# Substitutions in an antibody Fv designed against phage tail assembly chaperone G

The target is phage tail assembly chaperone G from Bacillaceae.

Target sequence: MQLTLKKLVGDDLQEVVYQPPFVSARHHRKLLEFESEIDYSDMGLEETDKLVNFVCDVYGNQFNVDDFYDGIASHELVNTITSVFYFVRTGQAPTVNKEGNDQGKS

Starting Fv, numbered sequentially along each chain: VH: QVQLVQSGAEVKKPGESVKVSCKASGYTSTFIDIHWVRQAPGQGLEWMGWIDFLLGPIQYNEKFKGRVTITADKSTSTAYMELSSLRSEDTAVYYCARSHKLSLYWGQGTTVTVSS VL: DIQMTQSPSSLSASVGDRVTITCKASQNIDKFVAWYQQKPGKAPKLLISSANKLQSGVPSRFSGSGSGTDFTLTISSLQPEDFATYFCQQGYSYPITFGQGTKVEIK

The predicted pose of the binder on its target:
Amino acid sequence: MQLTLKKLVGDDLQEVVYQPPFVSARHHRKLLEFESEIDYSDMGLEETDKLVNFVCDVYGNQFNVDDFYDGIASHELVNTITSVFYFVRTGQAPTVNKEGNDQGKS
Amino acid sequence: QVQLVQSGAEVKKPGESVKVSCKASGYTSTFIDIHWVRQAPGQGLEWMGWIDFLLGPIQYNEKFKGRVTITADKSTSTAYMELSSLRSEDTAVYYCARSHKLSLYWGQGTTVTVSS
Amino acid sequence: DIQMTQSPSSLSASVGDRVTITCKASQNIDKFVAWYQQKPGKAPKLLISSANKLQSGVPSRFSGSGSGTDFTLTISSLQPEDFATYFCQQGYSYPITFGQGTKVEIK
């Protein structure tokens, strides 16, 4: 599960690529606890920070919360969190729109 | 309060397809996921698959892979389930459901009857 | 796939009886079980989440317990409006799976 963050080096915006070192059963359990407790229809800053901290933890803390928020495009925030959650639960990166198309179209 | 409103009942012949809609209203979160579950007359509940409105269809139950297509229109907050090559054993009530805190909150159901 | 084995498949009881329905998972699913009530012609209604968390608006005569593989729904004093079918559901892994249901009939 590849994650790319932009990082400012001087005046240059560069891309750094991360992989999760090892996704454990503890990560899976922790995700289920978040999903059992968090009201996604009423998300505040505190709840979002918890989810982002979990993303950092899945990646072995190769980056921190500030690195993540500074390095992710604002319109990609939710997609990125959701993709990581899917990966933790299934062991596979999301197959967006592919299952329906493969079955019915190609 | 999120409410799920499904399209009306359908009567189909074997070999046809059906497309059921599920509109989510009162939803303010960007984390929207919809599950599809069916229930044949007098039978239990059978999960068909789920979709995330941002990522698209995430998983299908292997039993239905090849015949079911789940889609969503984020702009209308509406999910769709299309089942193709209908058979008489596909006669069931089809529910959409929202996952919240690992539990399901159900729409009213859509009865699909497949008869010759 | 995680199988949920629910028992009994049906029961008859009198108003005021204590009713117990069990659900057994084919593997450890921690606390990630939900219980639903379904009346004829209606959608399932969530009663209990996370094995033992009573949903808002659900009467306190309903309770859930268990962890790991063995889970129980209890109705402490059965009422006429509790005539329904009850389902367990695991939320631990995909595909989501349900017990076969328990039909509760009032004598």

All structures and effects come from comparing computational predictions, and none is measured.

## Heavy-chain loops and their light-chain neighbours

The heavy F31Q mutant is predicted to lose much of its affinity. In the parent sequence, heavy Phe31 of CDR-H1 rests against target Tyr40 and Val78. The mutant cannot be placed reliably on the target, but a polar amide is probably a poor replacement for a ring in this hydrophobic patch.

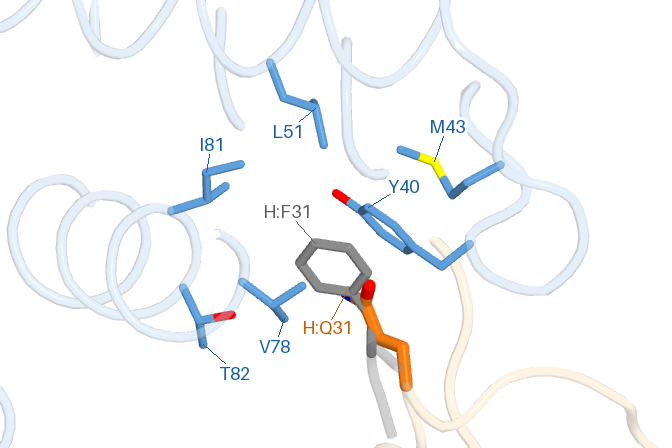
Heavy F31Q overlaid on the parent pose near target Tyr40, Leu51 and Val78, with the old side chain gray, the new one orange and target residues blue. These views use one predicted model apiece and draw its polar contacts as dashes; the description keeps to bonds found in a majority of the models.

Heavy S29E/P57L with light F32L makes predicted binding far worse, with no dependable pose. Heavy Ser29 normally hydrogen-bonds to the backbone of target Tyr40 and touches Ser41, light Phe32 meets target Leu32, and heavy Pro57 has no stable contact. Losing either the small hydroxyl or the aromatic ring could be responsible.

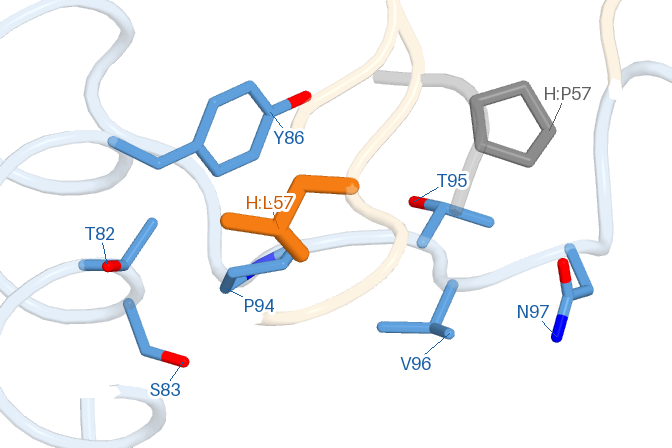
Heavy P57L overlaid on the parent pose near target Thr82, Tyr86 and Pro94.

When heavy L55F is applied, binding is expected to weaken. Heavy Leu55 in CDR-H2 fits against target Thr82, Pro94 and Val96. The mutant's placement is uncertain, though the larger, flat phenyl ring may fit this surface less well than a branched aliphatic group.

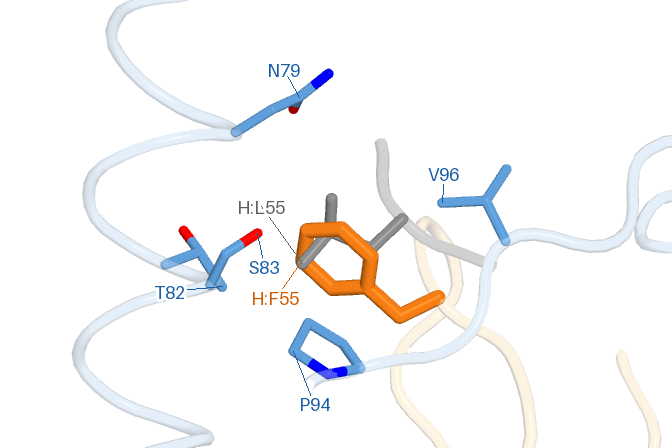
Heavy L55F beside target Thr82, Pro94 and Val96.

Heavy L55F with light Y92K leaves the Fv binding far less tightly in the prediction. Light Tyr92 in CDR-L3 lies against target His28 and Leu32 and forms a backbone hydrogen bond to His28. No reliable pose emerges, but the loss exceeds that of heavy L55F alone, suggesting that lysine replaces this aromatic surface poorly.

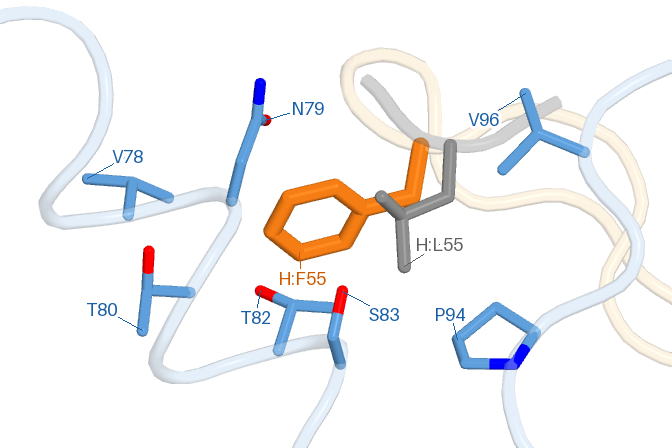
Heavy L55F overlaid on the parent pose near target Asn79, Thr82 and Pro94.

For the light S93A/Y94E mutant, computed affinity declines sharply. Light Ser93 only grazes target Arg89, whereas light Tyr94 lies against it. Glutamate could in principle pair with arginine, yet no convincing arrangement appears. The tyrosine ring may matter more than a complementary charge, although neither substitution is tested alone.

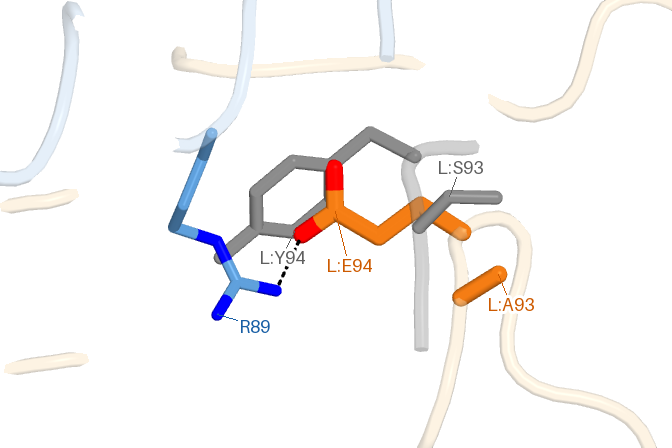
Light S93A/Y94E beside target Arg89.

The Fv with heavy L54G/L102F is predicted to fall far short of the parent sequence, and its pose is unresolved. Heavy Leu54 originally contacts target Val78 and Asn79, while heavy Leu102 in CDR-H3 contacts target Leu32, Glu35 and Ser36. Glycine removes a side chain and may loosen its loop, and phenylalanine may crowd the target helix. The starting design remains the parent sequence.

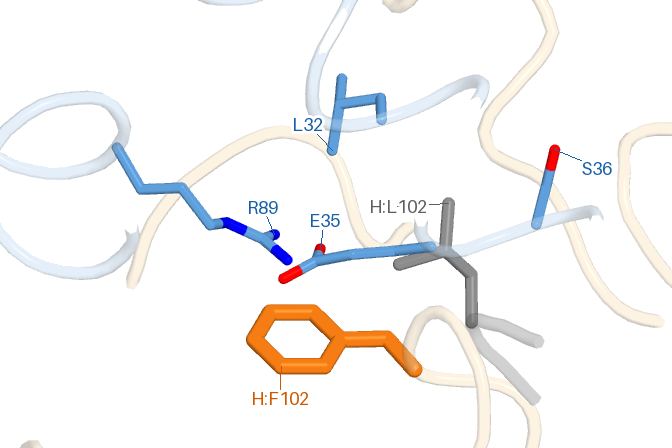
Heavy L102F overlaid on the parent pose near target Leu32, Glu35 and Ser36.

## Around the target helix from Val78 to Tyr86

The mutant combining heavy I32L/P57A with light Y92F is predicted to gain affinity and becomes the parent sequence. Heavy Ala57 reaches target Tyr86, where proline made no lasting contact. Light Phe92 keeps the tyrosine's interactions and adds target Arg29, while heavy residue 32 stays out of steady contact.

The pose also shifts. Target Tyr86 loses its packing with heavy Ile58 but gains heavy Trp50 and a hydrogen bond from heavy Gln59, and heavy Leu54 reaches target Thr82. The benefit may lie in this rearrangement and cannot be assigned to one substitution.

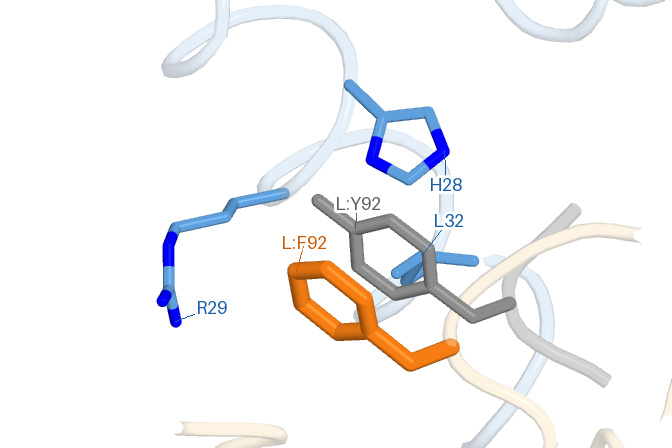
Light Y92F beside target His28, Arg29 and Leu32.

Heavy D52P/L54N makes the Fv bind better in the model, and both substitutions are kept. Heavy Asn54 hydrogen-bonds to target Asn79 and Thr82, polar residues that leucine could only lean against. Heavy Pro52 gives up the aspartate's faint contact with target Thr82. Elsewhere, heavy Phe31 gains target Leu51 and heavy Gln59 loses its hydrogen bond. The asparagine's bonds plausibly help, though proline may also contribute by shaping CDR-H2.

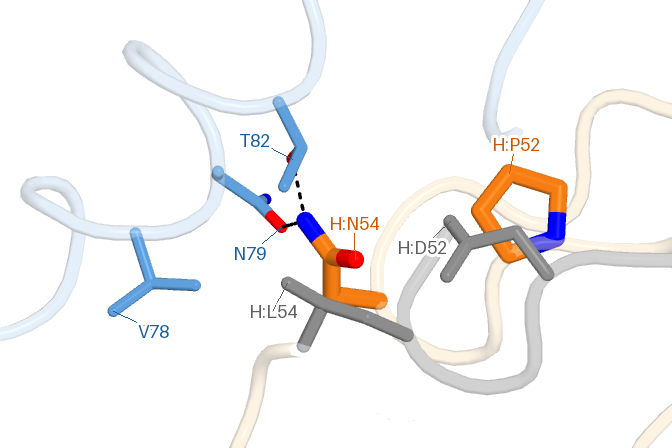
Heavy D52P/L54N beside target Val78, Asn79 and Thr82.

With heavy T30P, binding is expected to strengthen, and the substitution is carried forward. Threonine and proline both touch target Val78, so the local contacts do not explain the gain. Proline may stiffen CDR-H1 in a suitable shape, and the hydrogen bond from heavy Gln59 to target Tyr86 returns.

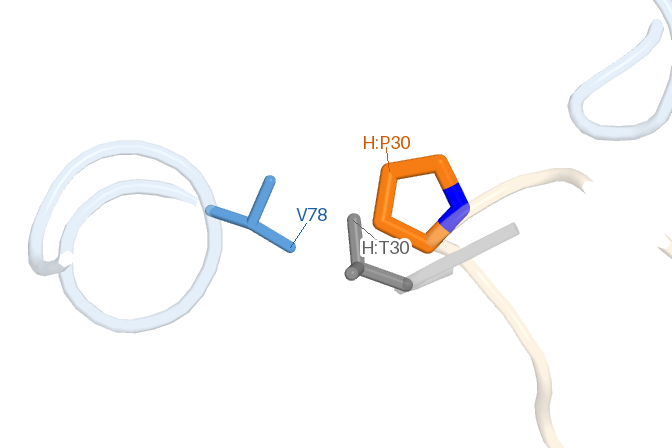
Heavy T30P beside target Val78.

Heavy L55F/L102Y is predicted to leave the Fv bound much less tightly, without a trustworthy pose. Heavy Leu55 now contacts target Thr82, Ser83, Tyr86 and Pro94, and heavy Leu102 still meets target Leu32, Glu35 and Ser36. Aromatic rings may be too bulky at both sites, but only L55F has been examined alone, on an earlier parent sequence.

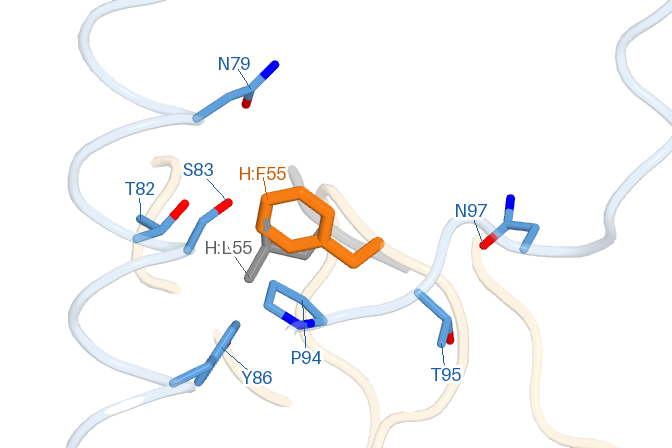
Heavy L55F beside target Thr82, Ser83, Tyr86 and Pro94.

## CDR-L1 and the target loop around Tyr40

For the light I29V mutant, predicted affinity holds about steady. Neither side chain at this CDR-L1 position engages the target consistently, so trimming one carbon appears to matter little. The parent sequence keeps isoleucine.

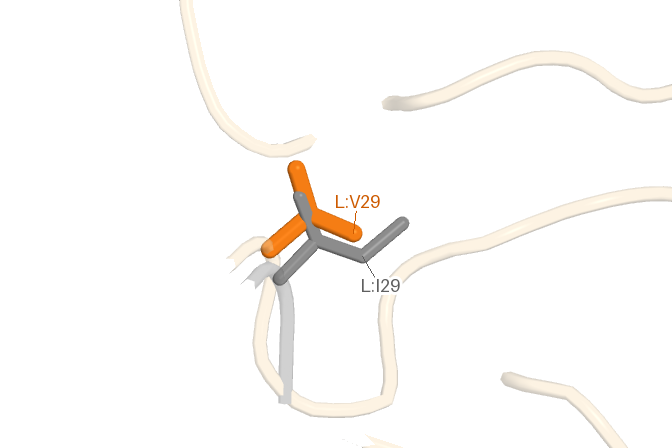
Light I29V, with no target residue near enough to be drawn.

The Fv with heavy S29E/F31D underperforms the parent sequence by a wide margin in the prediction and has no well-defined pose. Heavy Phe31 now sits among target Tyr40, Leu51, Val78 and Ile81, where burying a carboxylate would probably be costly. Glutamate may also disrupt the hydrogen bond from heavy Ser29 to the target Tyr40 backbone.

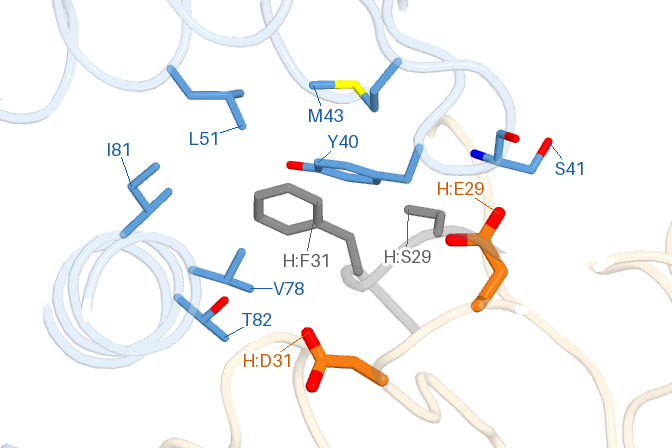
Heavy S29E/F31D overlaid on the parent pose near target Tyr40, Ser41, Leu51, Val78 and Ile81.

The heavy K101Y mutant is predicted to lose affinity and is not kept. Tyrosine retains the lysine's contacts with target Ser36, Glu37 and Ile38 and adds Asp39. However, it removes a positive charge beside this acidic stretch, which may outweigh the added contact. Heavy Gln59 also loses its hydrogen bond to target Tyr86 and its contact with Thr90.

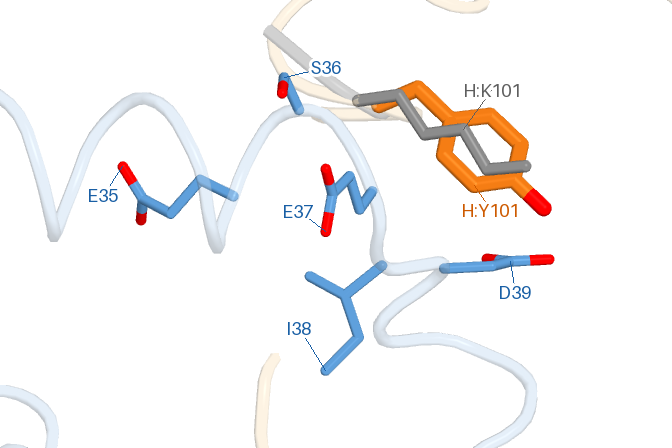
Heavy K101Y beside target Ser36, Glu37, Ile38 and Asp39.

## CDR-H2 and the edge of CDR-H1

Heavy F53L/I58A improves modelled binding and enters the parent sequence. Heavy residue 53 has no persistent contact before or after, and heavy Ala58, like isoleucine, only brushes target Tyr86, so the effect is probably indirect. Heavy Pro52 gains target Tyr86, and heavy Leu55 trades target Ser83 for Asn79. The gain comes even though heavy Gln59 loses its hydrogen bond and heavy Asp33 approaches the like-charged target Glu35.

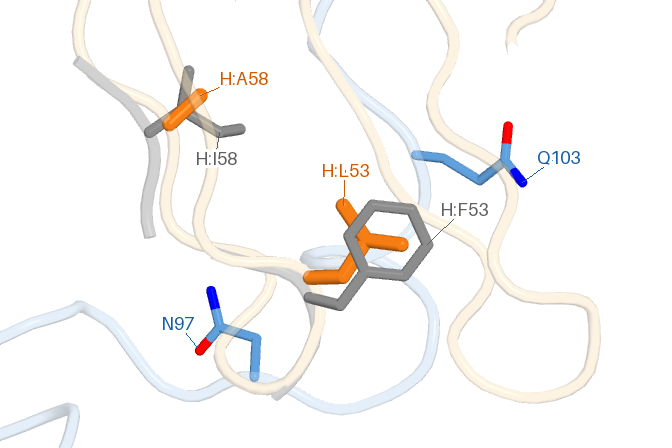
Heavy F53L/I58A with target Asn97 and Gln103.

When heavy Y27F/L55I is applied, binding is expected to stay about the same, and the parent sequence is retained. Heavy Phe27 still touches target Ser41, and heavy Ile55 keeps the leucine's contacts with target Asn79, Thr82, Tyr86 and Pro94. Other changes may cancel out. Target Tyr86 gains a hydrogen bond to the heavy Ala58 backbone but loses contact with heavy Pro52 and Gln59, and heavy Asn54 loses its bond to target Asn79.

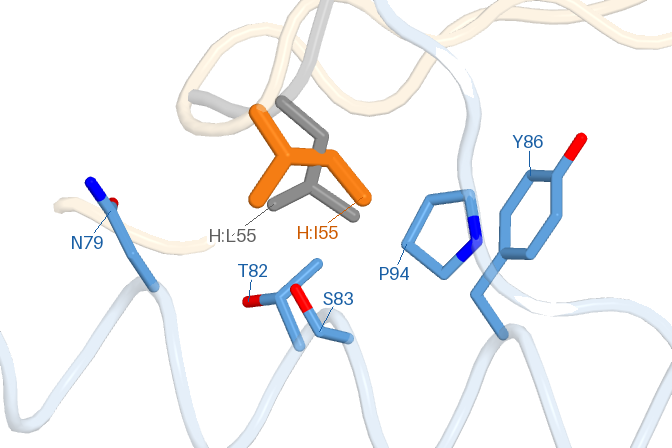
Heavy L55I beside target Asn79, Thr82, Tyr86 and Pro94.

## The whole interface

The best design carries heavy T30P/I32L/D52P/F53L/L54N/P57A/I58A and light Y92F. It is predicted to bind far better than the starting Fv, with a confidently modelled interface.

Final sequence: VH: QVQLVQSGAEVKKPGESVKVSCKASGYTSPFLDIHWVRQAPGQGLEWMGWIPLNLGAAQYNEKFKGRVTITADKSTSTAYMELSSLRSEDTAVYYCARSHKLSLYWGQGTTVTVSS VL: DIQMTQSPSSLSASVGDRVTITCKASQNIDKFVAWYQQKPGKAPKLLISSANKLQSGVPSRFSGSGSGTDFTLTISSLQPEDFATYFCQQGFSYPITFGQGTKVEIK

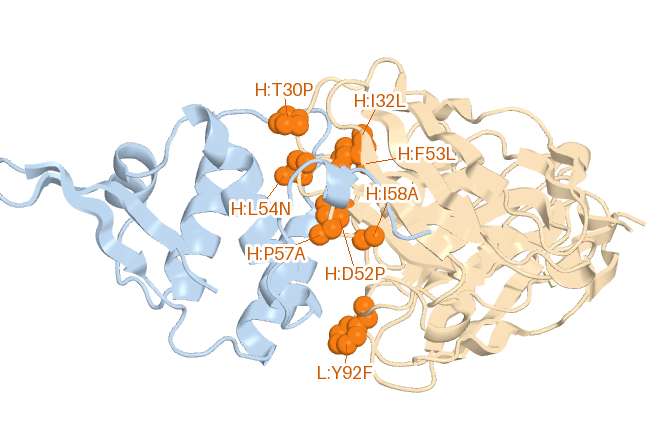
The final complex, with the target pale blue, the Fv pale orange and side chains that differ from the start shown as orange spheres.

The predictions favor a hydrophobic ring at heavy position 31, set among target Tyr40, Met43, Leu51, Val78 and Ile81, with proline beside it at heavy 30. They favor a branched aliphatic residue at heavy 55 and lysine at heavy 101, near target Asp39. Judging from combined substitutions, they also favor asparagine at heavy 54 for target Asn79 and Thr82, and compact residues at heavy 52, 57 and 58 around target Tyr86. Similarly combined evidence supports keeping heavy Ser29, heavy Leu102 and aromatic rings at light 32, 92 and 94, which cover target His28, Leu32 and Arg89.

The predictions disfavor polar or charged residues at heavy 31, phenylalanine at heavy 55 and tyrosine at heavy 101. Less certainly, they argue against glutamate at heavy 29, aromatic bulk at heavy 102 and nonaromatic replacements for the light-chain rings.